The binder covers a mostly helical surface on a methyl-accepting transducer domain-containing protein from Solirubrobacter. Small and nonpolar side chains make up much of this surface, with arginines and acidic residues among them. The binder is a 91-residue minibinder that meets it with its first two helices.

Target sequence: MSRFTPNRPDHLVASIVALAEQSNRLALDAAMEAARADREGHTATVVDQICRLAVGAGVSAGEIVWLVTELESATEDLGQLAEAGVAVAGMESCMIAVTEAVQGVADRGAPVEVSSSAEALRRVSAQLAELLPRLQPA

Starting binder: RRRRAQIALLSALLEEHDYVRSLPPGLRRRGAYLAYRIALRFYEDVMRRFEEAEDDDDDDDDEEEEELVEIVERLGREMLREVRREVAALA

This is the structural model for those sequences.
Amino acid sequence: MSRFTPNRPDHLVASIVALAEQSNRLALDAAMEAARADREGHTATVVDQICRLAVGAGVSAGEIVWLVTELESATEDLGQLAEAGVAVAGMESCMIAVTEAVQGVADRGAPVEVSSSAEALRRVSAQLAELLPRLQPA
Amino acid sequence: RRRRAQIALLSALLEEHDYVRSLPPGLRRRGAYLAYRIALRFYEDVMRRFEEAEDDDDDDDDEEEEELVEIVERLGREMLREVRREVAALA
């Protein structure tokens, strides 16, 4: 009897990738809403930063998939395990930064949709923080 | 003032994201990293063009913004073509 969903490595990786892609989409949607509403240009720099962070989150998600795939096909290697841990930590840091950037846009008087996206990003980041350590070996 | 060009940038990034999401799971696992690295290069190219335009003392902001929008739209199409080509090569 499992206390989790099935814990095959494929399911864990798929869940983490899906959350990262959801986070990327939420960030880009929030940036788009802010850009369309921002007639004065007050959020232009933060919108650019959100785009950078969203693309970076995508790169990190892809890197995690790549490293986990290599770990599954290679003998256990302490160097590869450490590299995977660095990628996981980097992804967590990137998600926190994205969430803070979207909140910053919301705080500058952006549409309520941006505030809703910031809240959704916080929940996705919390879910990632619970899952990402499971990719690291004990 | 680069609002329309920012919207063009965001549109291209959203289209790239939707393309990656549409891939079969096996291809998506192998292709997502490559696709997002290509998108990062596109983002960096666009930021260089934004910086160049900001420093310009152009007399007509509307004409400059329209030209910048066209540049970003072209770079986005090139990025998406490259992503599709490179991901297809993995299949």

All structures and outcomes here are computed, with each effect drawn from comparing predicted interfaces rather than from measurement. Each variant is made from, and judged against, the best design so far, called the template.

The prediction for L10Q with L14W is greatly impaired binding. In the template's first helix, Leu10 rests on target Ala31, Met32 and Cys51, and Leu14 lies against target Arg25 and Leu28. The variant cannot be placed reliably on the target, so its contacts are unknown. A polar amide in a nonpolar patch and a bulky indole nearby could each be responsible.

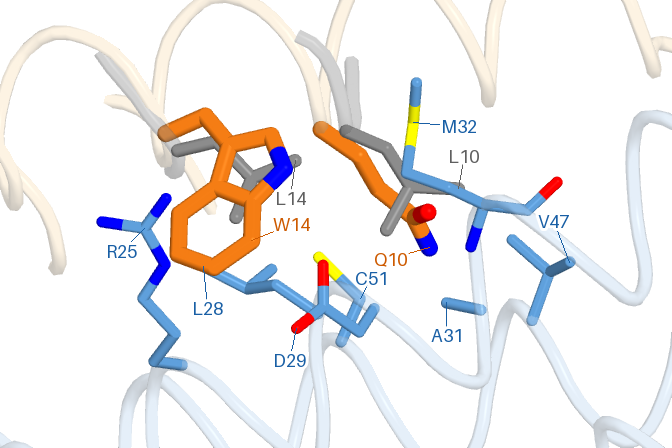
L10Q and L14W, with old side chains in gray, new ones in orange, and target residues including Arg25, Leu28, Ala31, Met32 and Cys51 in blue. These views use one predicted model apiece and draw its polar contacts as dashes; a bond that most other predictions lack is treated as absent in the text.

With D45E, predicted binding comes out about equal to the template's. Neither acid at this second-helix position keeps any contact with the target, so the extra methylene probably has nothing to act on. Asp45 stays.

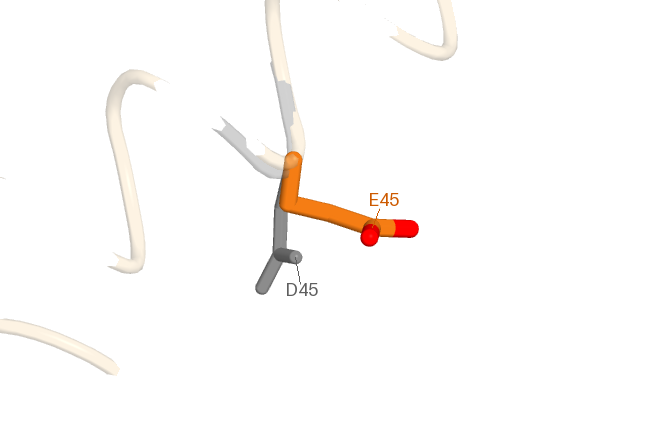
D45E, with no target residue near enough to be drawn.

After R29Y, affinity is expected to decrease. Arg29, in the binder's second helix, touches target Val65 and forms a salt bridge with Glu72. Tyrosine keeps Val65 and reaches target Ala14 and Val17, but these nonpolar contacts apparently do not repay the lost charge pair.

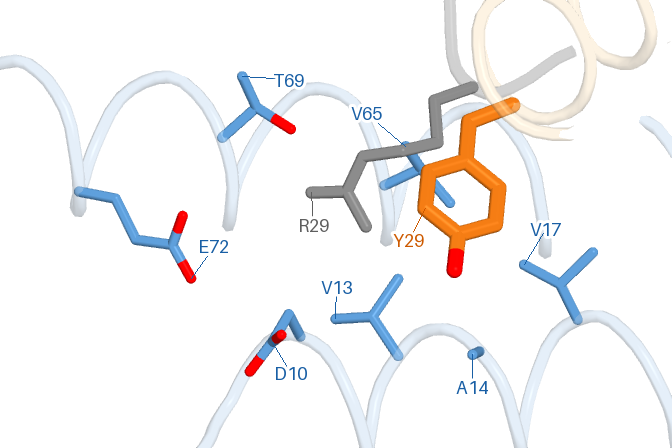
R29Y among target residues including Ala14, Val17, Val65 and Glu72.

When L14R and Y36G are introduced together, modelled binding is essentially unchanged. Binder Arg14 still lies on target Leu28 and pairs with Asp29, but it also comes near the positive charges of Arg25 and Arg36. In the second helix, glycine removes a ring that covered target Gly58 and Val59. Other contacts shift too, including a new salt bridge from binder Arg21 to target Glu21. Gains and losses may cancel, and neither mutation is kept.

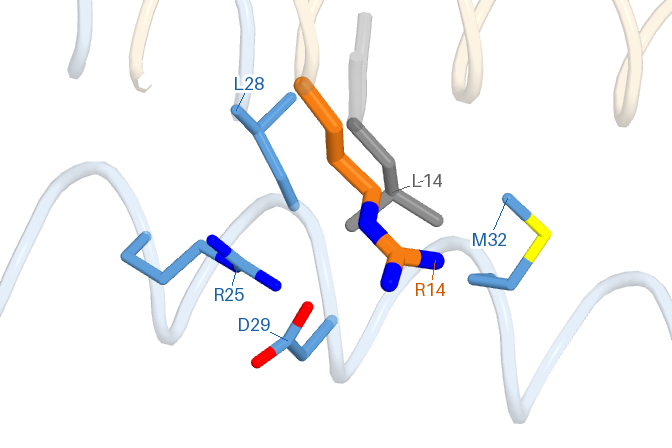
L14R with target Arg25, Leu28, Asp29 and Met32.

Following L40Y and F50W, both in the second helix, the complex is predicted to be less stable. Tyrosine sits on target Val55 and Val59 as leucine did, and either ring at position 50 only grazes target Asp48. Binder Met47 loses its contact with Asp48, while Leu14 gains one with target Met32. The larger side chains may disturb how the helix sits, though their effects cannot be separated.

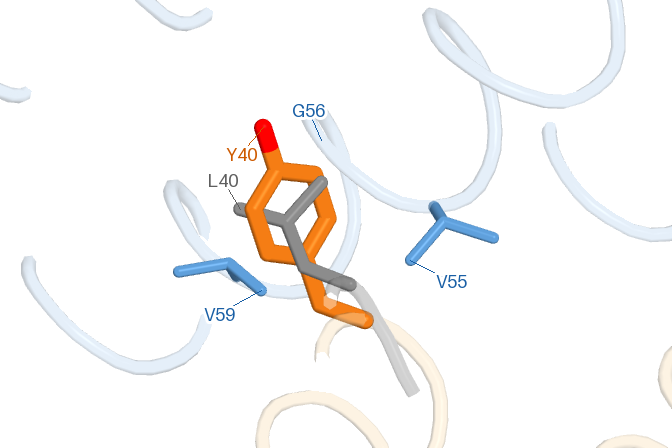
L40Y beside target Val55, Gly56 and Val59.

Judged against the template, L40I confers diminished binding in the model. Both isomers touch target Val55 and Val59, so the contacts do not explain the loss. Isoleucine branches next to the backbone, which may suit this helical site less well.

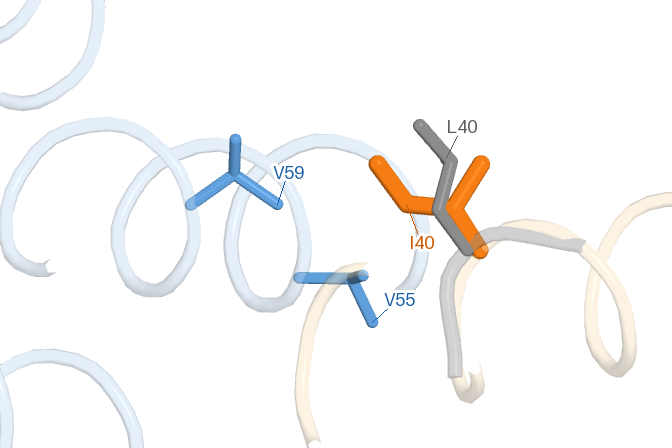
L40I beside target Val55 and Val59.

For Q6F, the model gives severely impaired binding. Gln6, in the binder's first helix, lies against target Ala44 and Val47 and hydrogen bonds to Asp48 and the Ala44 backbone. The variant has no dependable bound position. Phenylalanine can make neither hydrogen bond and is bulkier, which plausibly accounts for the drop.

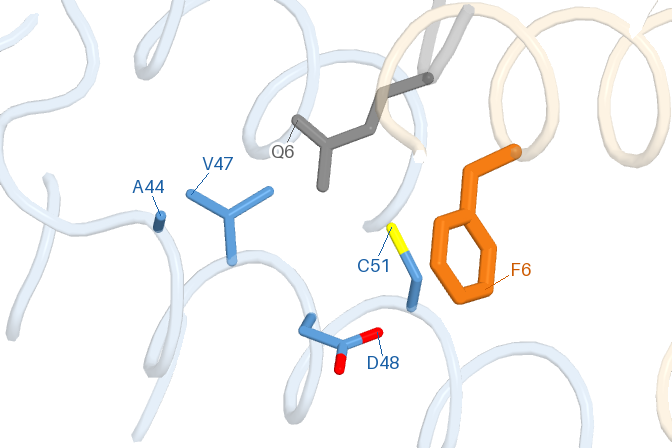
Q6F with target Ala44, Val47, Asp48 and Cys51.

With S11E, computed binding comes out stronger than for the template. Ser11, in the binder's first helix, only brushes target Met32, and glutamate brushes both Met32 and Arg36. No steady salt bridge appears, but a negative charge near that arginine may attract it from a distance, and glutamate also favors helices more than serine does. S11E joins the template.

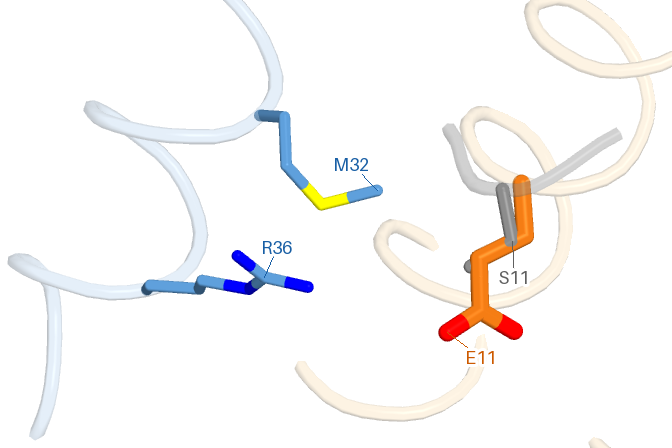
S11E near target Met32 and Arg36.

Given L10A and Y33R, affinity is expected to fall sharply. Alanine removes most of the side chain that meets target Ala31, Met32 and Cys51, while arginine replaces a second-helix ring lying on target Gly62 and Glu63. The model finds no convincing placement for this variant. A gap left at position 10 is a reasonable explanation, but the lost ring may matter as well.

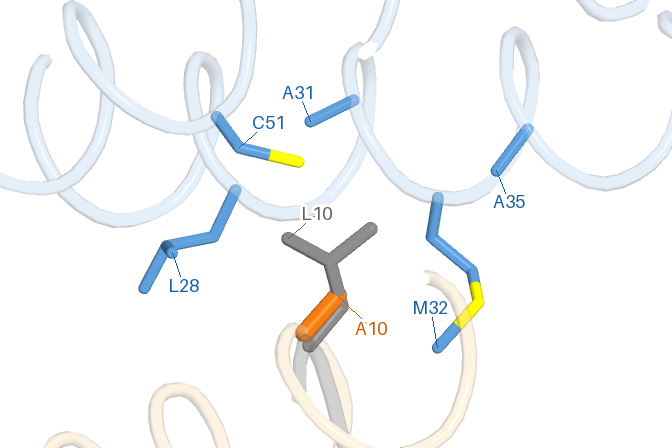
L10A, with the variant laid onto the template's pose, near target Leu28, Ala31, Met32, Ala35 and Cys51.

When E11H and L40V enter the template, predicted binding is greatly weakened. His11 settles against target Met32 but gives up the negative charge, and the shorter Val40 keeps target Val55 while losing Val59. A new hydrogen bond from binder His17 to the backbone of target Glu21 evidently does not compensate. Both mutations may contribute, given the results for S11E and the similarly branched L40I.

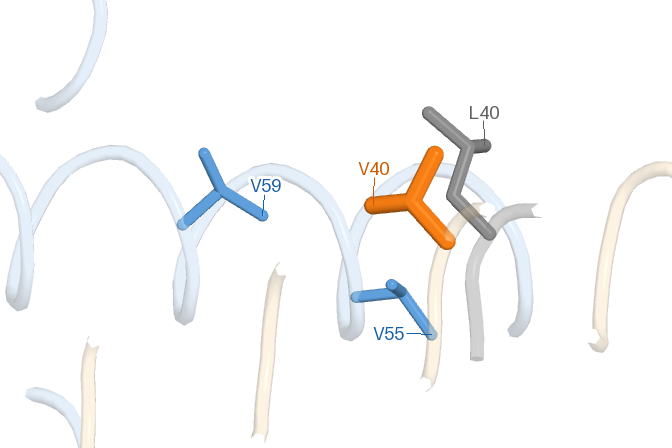
L40V beside target Val55 and Val59.

Following R21L and R29P, the modelled complex is much less stable. Leucine at first-helix position 21 touches target Glu21, as arginine did. Proline keeps target Val65 but loses the salt bridge to Glu72, and it may distort the second helix. Binder Leu9 also leaves target Cys51, although His17 gains a hydrogen bond to the Glu21 backbone. The lost charge pair echoes R29Y, but neither mutation is isolated here.

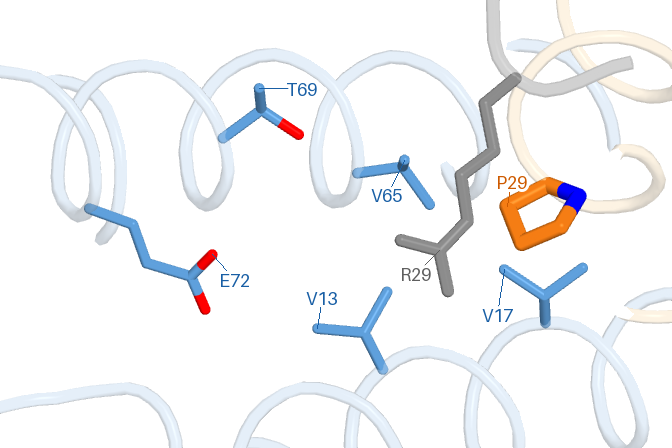
R29P with target Val13, Val17, Val65, Thr69 and Glu72.

Compared with the template, Y36G alone confers no appreciable change in predicted binding. Binder Tyr36 covers target Gly58 and Val59 and, in this template, hydrogen bonds to Asn24, whereas glycine hardly reaches the surface. The ring seems to contribute less than its contacts suggest. The template keeps Tyr36.

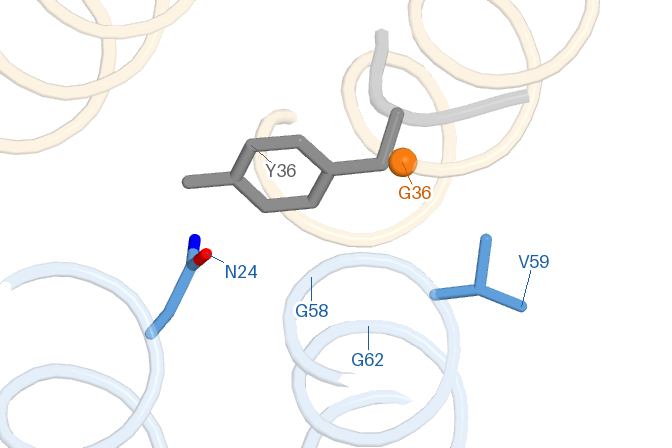
Y36G with target Asn24, Gly58, Val59 and Gly62.

The computed result for R2K with L13V is strongly impaired binding. Lysine, in the loop at the binder's start, preserves the salt bridge to target Asp48. Valine in the first helix still touches target Leu28 and Val55, though binder Ile7 loses target Arg36. These modest changes do not readily explain so large a loss; the shorter, branched valine may fill its space less snugly.

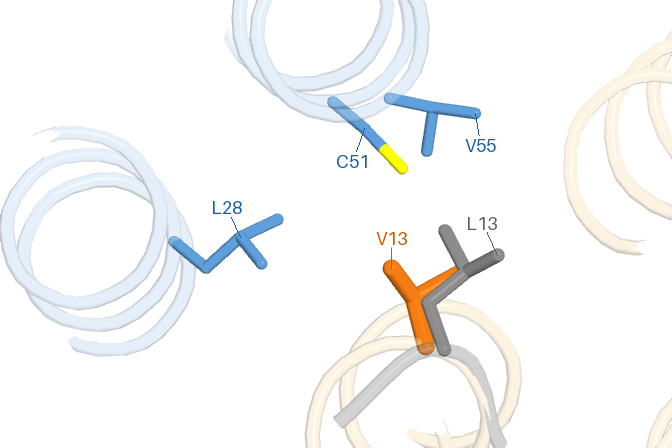
L13V with target Leu28, Cys51 and Val55.

With R21Q, modelled binding comes out weaker than for the template. Glutamine stays against target Glu21 and adds a hydrogen bond to it, and binder Arg3 is no longer close to the like charge of target Arg39. Both changes look favorable, so the contacts leave the result unexplained. Losing a positive charge near Glu21 is one possible cost.

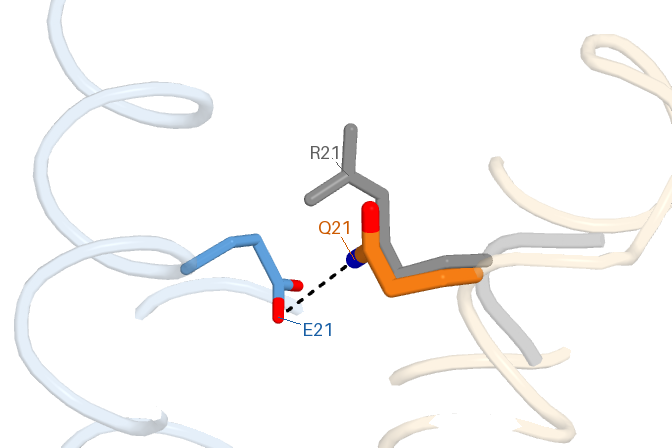
R21Q beside target Glu21.

If R21Q is combined with L40E, affinity is expected to increase. Binder Gln21 touches target Glu21, and Glu40 lies on target Val55 and Val59 just as leucine did. Since R21Q alone is unfavorable, the gain points to L40E, at least alongside Gln21. The contacts do not show why. Glutamate is slender and unbranched near the backbone, so its methylenes may cover the valines while its charge stays in water. Both mutations join the template.

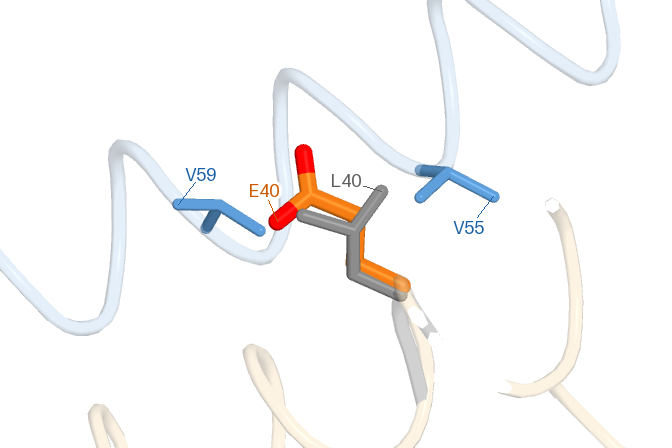
L40E beside target Val55 and Val59.

When L10M and Y36R are introduced, binding is predicted to weaken greatly. Methionine keeps target Ala31 and Met32 but loses Cys51, and the new arginine keeps target Gly58 and Val59 but drops the hydrogen bond to Asn24. Binder Arg3 and His17 lose packing against target Arg36 and Leu28 respectively, despite small gains at binder Gln21 and Met47. The tolerance of Y36G casts suspicion on L10M, but arginine could carry a penalty of its own.

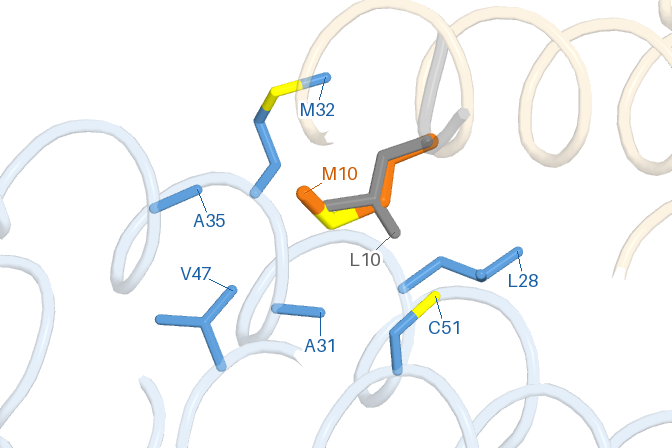
L10M among target residues including Ala31, Met32 and Cys51.

The best design carries S11E, R21Q and L40E, and is predicted to bind far better than the starting binder, with a confidently modelled interface.

Final binder: RRRRAQIALLEALLEEHDYVQSLPPGLRRRGAYLAYRIAERFYEDVMRRFEEAEDDDDDDDDEEEEELVEIVERLGREMLREVRREVAALA

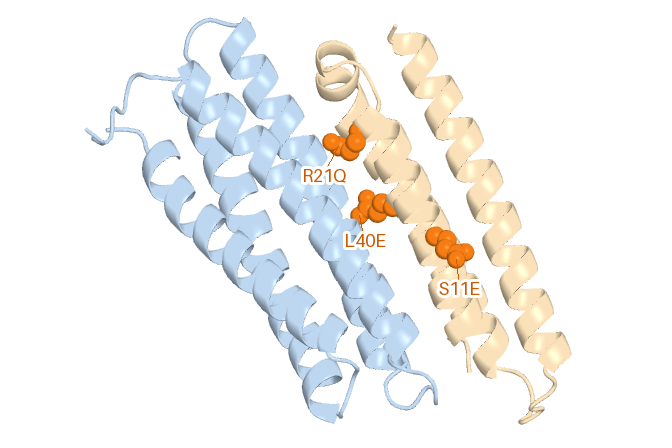
The whole final complex, with the target in pale blue, the binder in pale orange, and the side chains changed by S11E, R21Q and L40E as orange spheres.

Against this target, the predictions favor a first helix with a nonpolar core: binder Ile7, Leu9, Leu10, Leu13 and Leu14 over target Leu28, Ala31, Met32, Cys51 and Val55. Leucine is the safest choice at 10 and 13, since every variant altering either fares far worse, though always with a second mutation. Around this core, they favor a hydrogen-bonding Gln6 for target Ala44 and Asp48, a positive Arg29 for target Glu72, and an acidic Glu11 near target Arg36. The final model also has salt bridges from binder Arg2, Asp18 and Arg28 to target Asp48, Arg25 and Glu21 respectively.

Over target Val55 and Val59, the predictions prefer glutamate at binder position 40, tested only with Gln21, which is unfavorable by itself. Binder position 36 tolerates glycine and position 45 either acid. The changes to avoid are aromatic rings at 6 and 29, loss of the charge pair with target Glu72, and isoleucine at 40, with valine and tyrosine there also suspect.